Biochemist: A tyrosine in a loop marks the site on our target, a B12-binding domain-containing protein.

The target sequence: MPDKKLRIIIAKIGCDIHERGALTLLRALQDGGMEVIYTGKYQTPEGVVKMAIEEDADAIALSDSTGSMRHIASSVVRALEKNGAPDIRLIAGGLIPKKDLPFLKKIGVTGNFGPGTPLPTIVDHIRAVSSKR

The starting 75-residue minibinder: PSIEEILEDAYESLIEEADPEELEDADENVLLFFLYEVVAQYGSQEALRAFNEAFEQDEERVFRLVRELLARLRQ

The predicted pose of the binder on its target:
């Protein structure tokens, strides 16, 4: 049988109302042959992690325009560990202060794409890291 | 509960339980996220929904309240 289609959750956690980037990524990932679930706004770290486990997701793509990715991603990593799913891959994108990049990389967050990153670059990255689950 | 009450209760929990190093450099967006997380973890679903509705309706008002809390944190 063919390999399972990659399943990606795109999540907006906290009070970030800027959905355009997440919706654009949703379309690009779907066009790239992936099964995609977009959570909508106002999600919680625990809620997203539980959804990823329930849906058997290969990866979570975190979208944030507030500059708080360091803290959002830390909470997601802790929730993944708490729920016994540390192997679900994490990708980050949006407004990510450069000073936070070393920390994000250290805790296992990948991509860390800023605004203006070409969509094909992001799609290829998500496919590559999600295939290694 | 009002957004003022939600944020005040979350702030009290936050300063009691949080790592002081994480709070030291928080700006208003980071503090907003920490307060949001406290409500998500310890508050009712009604409180979280009310938080989200208040922010959707008037995010400037929510940020003004958060900035007041941030000023208290820096005292």
């Amino acid at each position: 049988m063919p390999d399972k289609k990659l399943r990606i959750i795109i999540a907006k956690i906290g009070c970030d109302i800027h959905e355009r980037g997440a919706l654009t990524l949703l379309r690009a990932l779907q066009d790239g042959g992936m099964e995609v679930i977009y959570t909508g706004k106002y999600q919680t770290p625990e809620g997203v992690v539980k959804m990823a486990i329930e849906e058997d997701a290969d990866a979570i793509a975190l979208s944030d325009s507030t500059g708080s990715m360091r803290h959002i991603a830390s909470s997601v990593v802790r929730a993944l560990e708490k729920n016994g799913a540390p192997d679900i891959r994490l990708i980050a994108g949006g407004l990510i202060p450069k000073k936070d990049l070393p920390f994000l990389k250290k805790i296992g967050v990948t991509g860390n794409f800023g605004p203006g990153t070409p969509l094909p670059t992001i799609v290829d990255h998500i496919r590559a890291v999600s295939s290694k689950r | 509960p009002s957004i003022e009450e939600i944020l005040e209760d979350a702030y009290e929990s936050l300063i009691e339980e949080a790592d002081p190093e994480e709070l030291e450099d928080a700006d208003e967006n980071v503090l907003l996220f920490f307060l949001y997380e406290v409500v998500a973890q310890y508050g009712s679903q009604e409180a979280l929904r009310a938080f989200n509705e208040a922010f959707e309706q008037d995010e400037e008002r929510v940020f003004r309240l958060v900035r007041e809390l941030l000023a208290r944190l820096r005292q």

How do they meet?

Structural biologist: Every structure and binding outcome here is a prediction, with nothing measured. That tyrosine is the target's Y42. Binder helix 4 lies against it and nearby loop residues, while helix 3 reaches from those loops to the target helix carrying H71, I72 and S75. Each variant is compared with the parent sequence, meaning the best design so far.

Biochemist: Does N52D strengthen or weaken the complex?

Structural biologist: It weakens it greatly, in the prediction. N52 on binder helix 4 rests against the target's Y42, and with aspartate the binder has no reliable placement. A negative charge may be poorly tolerated beside that ring.

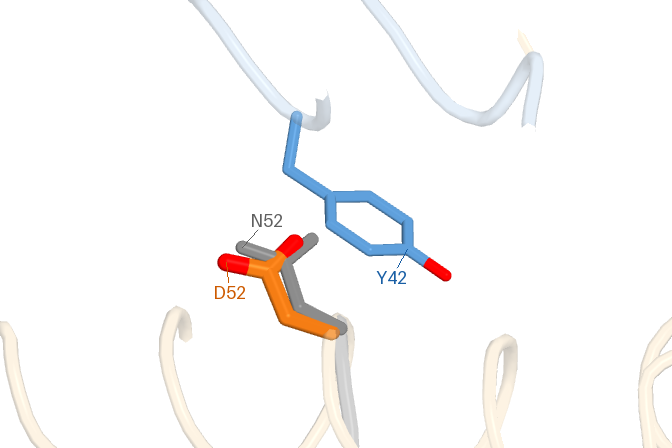
N52D laid onto the parent's pose, with the old side chain gray, the new one orange and target Y42 blue. The close-ups each come from a single predicted structure, whose polar contacts are dashed; the text counts only contacts that most of the models share.

Biochemist: Give me a call on Y36W: keep, cut, or indifferent?

Structural biologist: Cut; predicted binding worsens sharply. Y36 on helix 3 touches the target's G14, C15 and Y42 and hydrogen-bonds to the Y42 backbone. Tryptophan leaves the docking uncertain, so the contacts cannot say why.

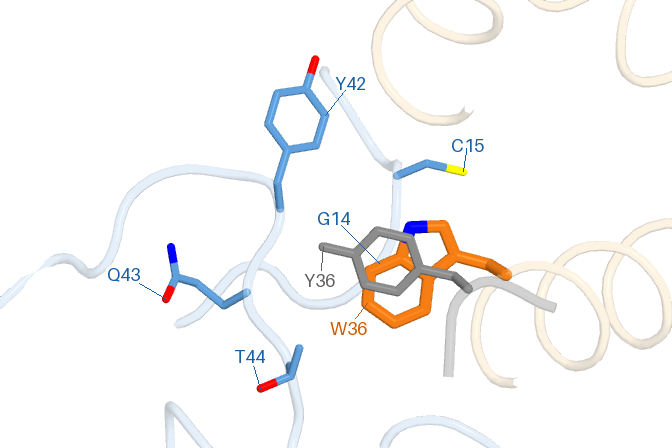
Y36W beside target G14, C15 and Y42 to T44.

Biochemist: Should V30E/Y36R/F55Y be considered a downgrade?

Structural biologist: Yes, a large predicted downgrade, with no dependable pose. In the parent sequence, V30 meets target H71, Y36 sits against the loops, and F55 covers target C15, I17 and Y42. Added charge or polarity may disrupt that packing, but no single substitution can be blamed.

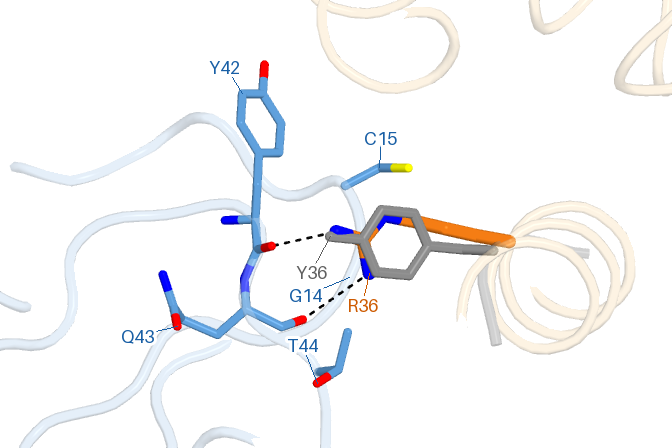
Y36R with target G14, C15 and Y42 to T44.

Biochemist: Is F33N worth synthesizing for tighter binding?

Structural biologist: No, it is expected to bind far worse. F33 on helix 3 leans on the target's H71 and I72. Asparagine gives no settled complex, plausibly because a small amide cannot replace a broad nonpolar ring.

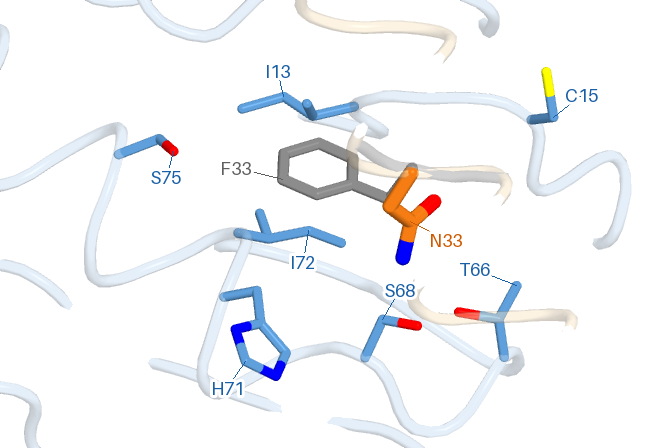
F33N laid onto the parent's pose, near target H71, I72 and S75.

Biochemist: Does F33L make the complex stronger or weaker?

Structural biologist: Much weaker, as modelled. Leucine is still hydrophobic, yet no convincing arrangement replaces the packing against target H71 and I72. That suggests the ring's size or flat shape matters too.

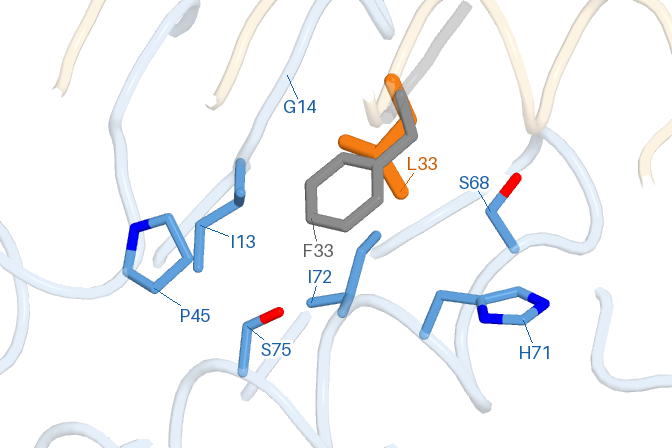
F33L near target I13, H71 and I72.

Biochemist: Keep or cut F33T, or is it indifferent?

Structural biologist: Cut; computed binding falls steeply, and the binder's position is unresolved. Short, branched threonine probably cannot span target H71 and I72 as phenylalanine does.

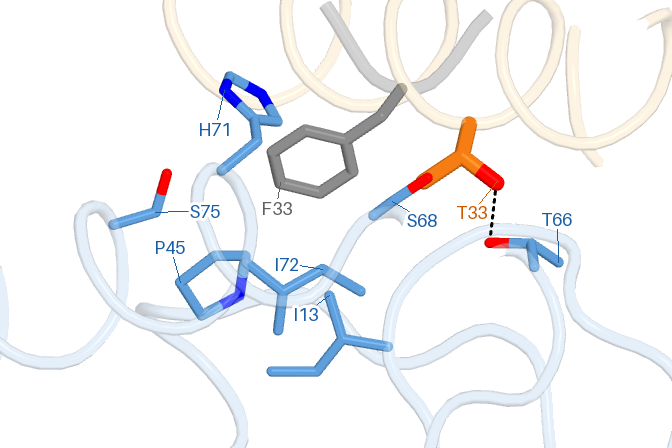
F33T near target S68, H71 and I72.

Biochemist: Is Y36F a downgrade from the parent sequence?

Structural biologist: No, a predicted upgrade, and it is carried forward. Removing the hydroxyl costs the hydrogen bond and packing with target Y42, but the ring keeps G14 and C15 and gains Q43 and T44. It may settle better without a polar tip to accommodate.

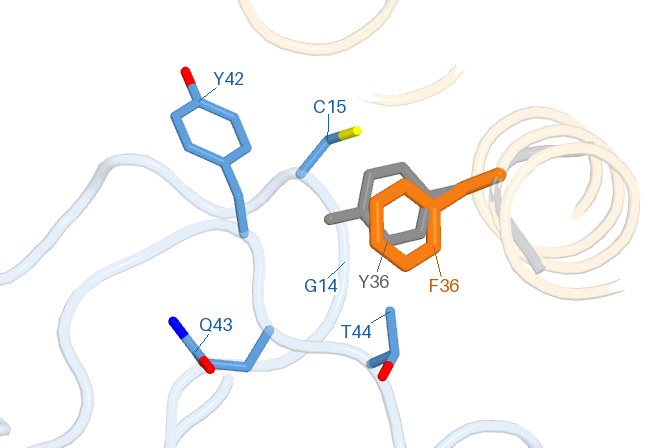
Y36F among target G14, C15 and Y42 to T44.

Biochemist: Would L32W be worth making?

Structural biologist: No, it is predicted to bind much worse. L32 on helix 3 contacts the target's C15, and tryptophan yields no trustworthy docking. There may be too little room against that loop.

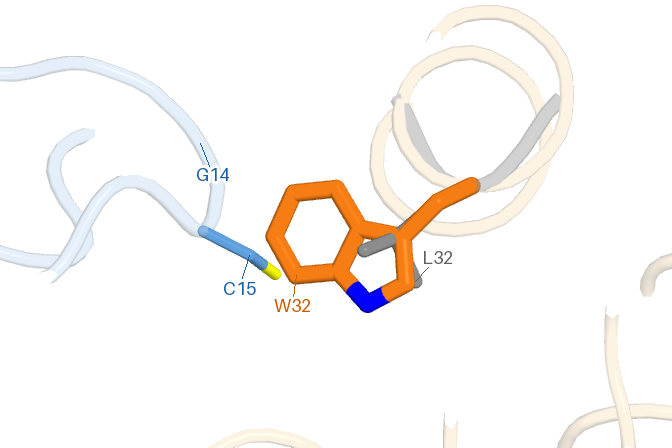
L32W laid onto the parent's pose, beside target G14 and C15.

Biochemist: Does N52I strengthen or weaken the complex?

Structural biologist: It strengthens the modelled complex and joins Y36F in the parent sequence. Both side chains touch target Y42, but isoleucine probably offers the ring a better nonpolar surface. Elsewhere, binder V30 gains contact with target S68, and binder F36 with Y42.

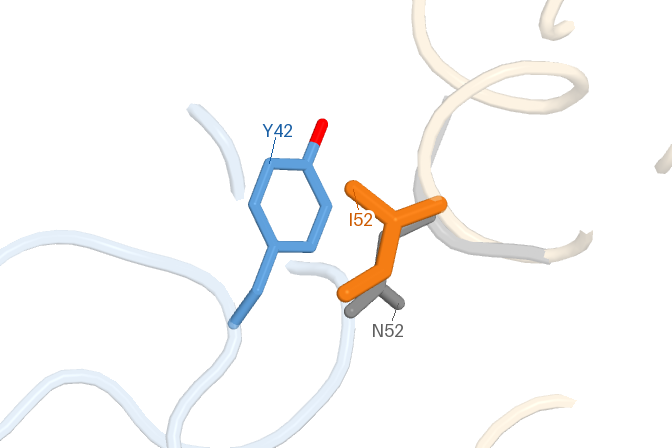
N52I beside target Y42.

Biochemist: What is your call on E56H?

Structural biologist: Indifferent; predicted binding is flat, so glutamate stays. E56 on helix 4 forms a salt bridge with target K41 and rests on Y42, whereas histidine only grazes them. Binder V30 and F33 also lose target S68 and I13, respectively. The salt bridge appears dispensable.

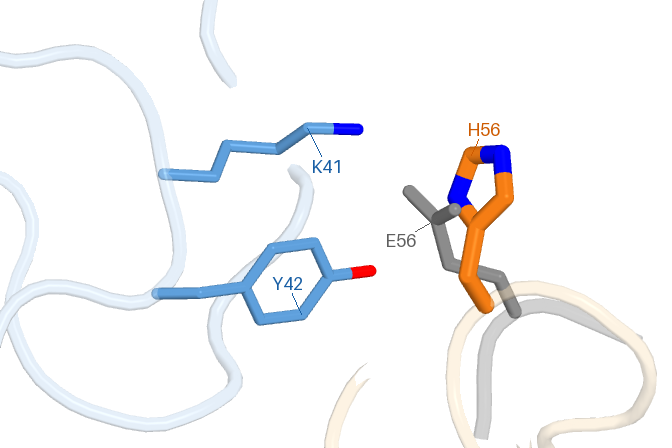
E56H with target K41 and Y42.

Biochemist: Should I count F33V/F34S/E59P as a downgrade?

Structural biologist: Yes, a severe one by prediction. V33 retains target H71 and I72 but loses I13, and S34 only brushes H71, where F34 packs. On helix 5, P59 gives up a faint contact with target I17, which binder F55 also loses. Removing the rings may thin the interface, though these effects cannot be separated.

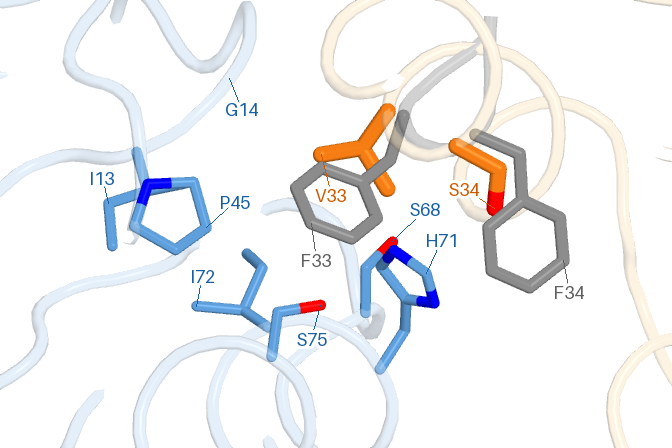
F33V/F34S near target I13, H71 and I72.

Biochemist: Is F36W worth synthesizing for higher affinity?

Structural biologist: Probably not; computed binding looks unchanged, and F36 stays. Tryptophan keeps target G14, C15, Y42 and T44, and trades packing on Q43 for a hydrogen bond to its backbone. So this ring can fit, despite the Y36W result. The binder now carries I52, which may explain the difference.

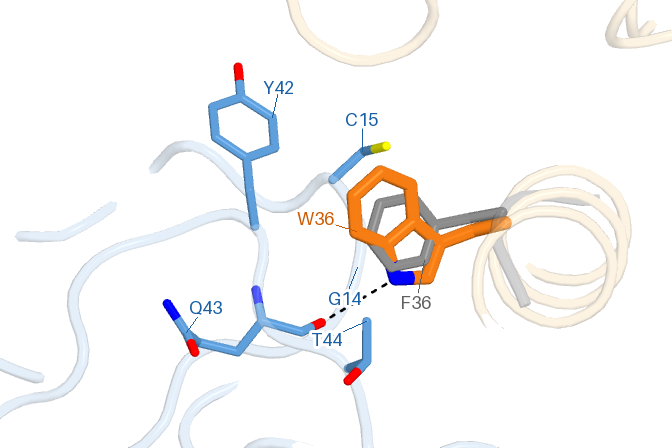
F36W among target G14, C15 and Y42 to T44.

Biochemist: Does F55M tighten or loosen the complex?

Structural biologist: Neither, in the prediction, so it is set aside. Methionine on helix 4 holds target Y42 but lets go of C15 and I17, while binder F33 swaps target I13 for G14. A flexible nonpolar side chain against Y42 may suffice.

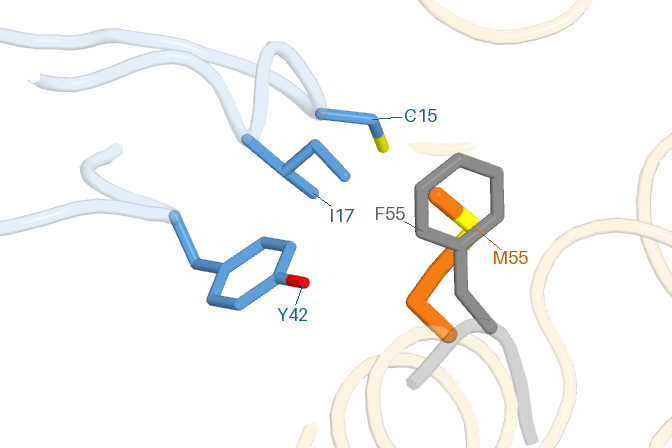
F55M with target C15, I17 and Y42.

Biochemist: And F36L: keep, cut, or indifferent?

Structural biologist: Cut; modelled binding worsens. Leucine keeps target G14, C15 and Y42 but misses Q43 and T44. Binder A40 also loses T44, and binder E37 its hydrogen bond to target S75. Binder E22 gains a salt bridge to target R78 and binder F33 reaches target P45, apparently without compensating.

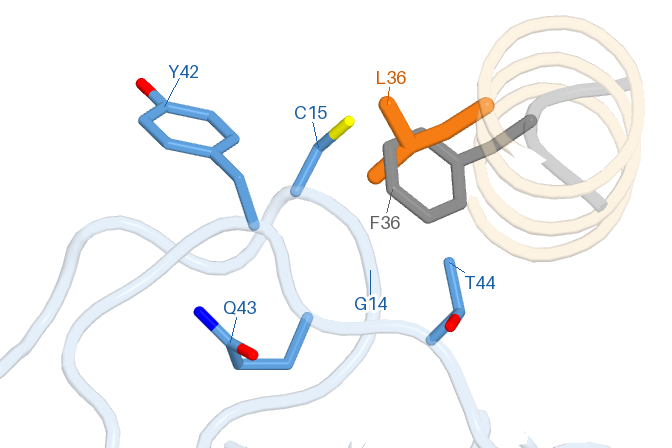
F36L beside target G14, C15 and Y42 to T44.

Biochemist: Would E22D/Q45P/F63R be a step down?

Structural biologist: No, a predicted step up, and it becomes the parent sequence. These binder positions, on helices 2, 4 and 5, have no consistent target contact beforehand, and afterward D22 merely skims target H71. The contacts do not explain the gain, and the credit belongs to the set.

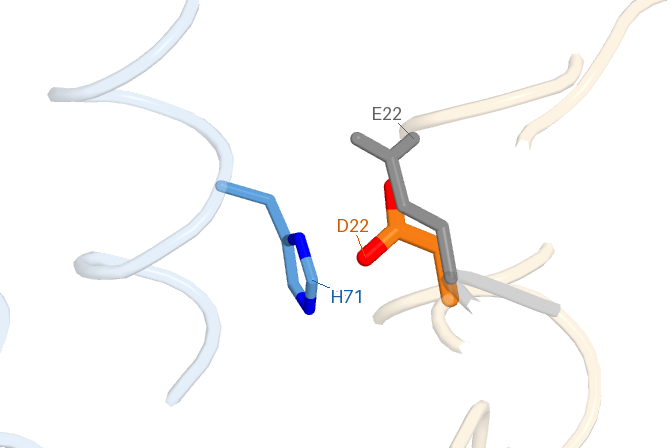
E22D near target H71.

Biochemist: Does F36R merit synthesis?

Structural biologist: No, expect far weaker binding. F36 lies across target G14, C15 and Y42 to T44, while arginine produces no well-defined complex. A flexible, charged side chain probably suits that patch poorly.

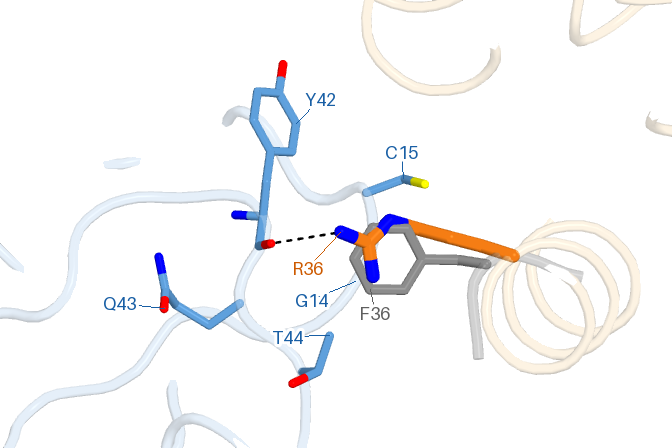
F36R with target G14, C15 and Y42 to T44.

Biochemist: Does D22T strengthen or weaken binding?

Structural biologist: It does neither, as computed, and D22 remains. Threonine drops the glancing contact with target H71, suggesting that it contributes little.

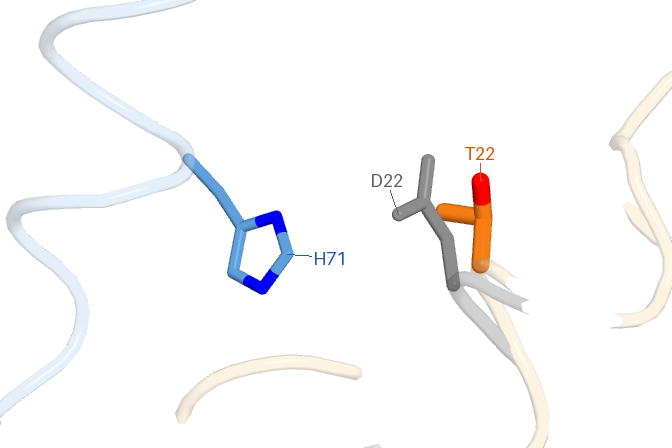
D22T near target H71.

Biochemist: How would you call N29E/V30A/E37Q?

Structural biologist: Cut; predicted binding worsens. Along helix 3, E29 still touches target T66 but lacks asparagine's hydrogen bond to its backbone. A30 scarcely reaches target S68 and H71, where valine packs, and Q37 exchanges the hydrogen bond to target S75 for contact with target P45. Binder F33 gains target G14, while binder A40 loses T44. Any of those losses could contribute.

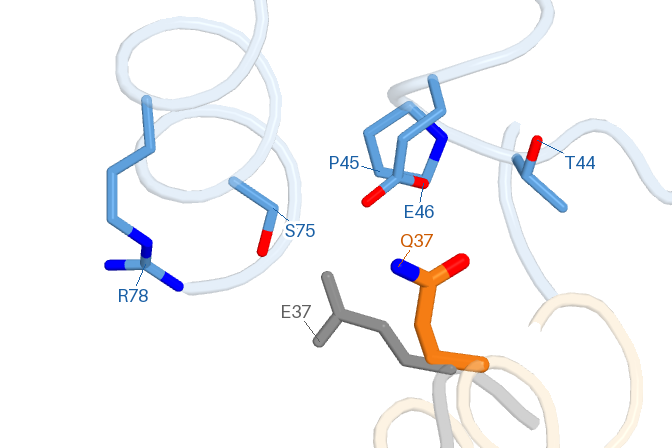
E37Q near target T44, P45, S75 and R78.

Biochemist: Which design ranks highest overall?

Structural biologist: The one carrying E22D/Y36F/Q45P/N52I/F63R. It is predicted to bind far better than the start, with a confidently modelled interface.

Its sequence: PSIEEILEDAYESLIEEADPEDLEDADENVLLFFLFEVVAQYGSPEALRAFIEAFEQDEERVRRLVRELLARLRQ

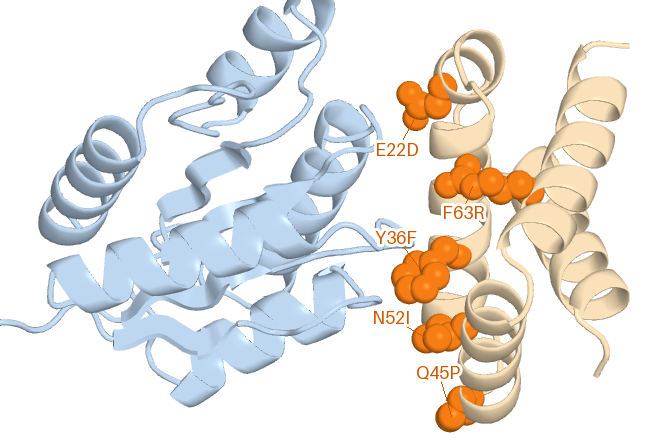
The final complex, with the target pale blue, the binder pale orange and side chains that differ from the start as orange spheres.

Biochemist: So what does this target want from a binder?

Structural biologist: The predictions favor a nonpolar face built around aromatic rings on helix 3. Binder position 33 prefers phenylalanine against target H71 and I72. Position 36 favors phenylalanine across target G14, C15 and Y42 to T44, with tryptophan comparable when I52 is present. On helix 4, isoleucine at 52 suits target Y42, and binder positions 55 and 56 tolerate methionine and histidine, respectively.

Around that core, binder L32 and F51 meet target C15, and binder V30 and F34 meet H71. The hydrogen bonds from binder N29 and E37 to target T66 and S75 look worth preserving, though neither is examined alone. The predictions argue against smaller side chains at 33, leucine or arginine at 36, tryptophan at 32 and aspartate at 52.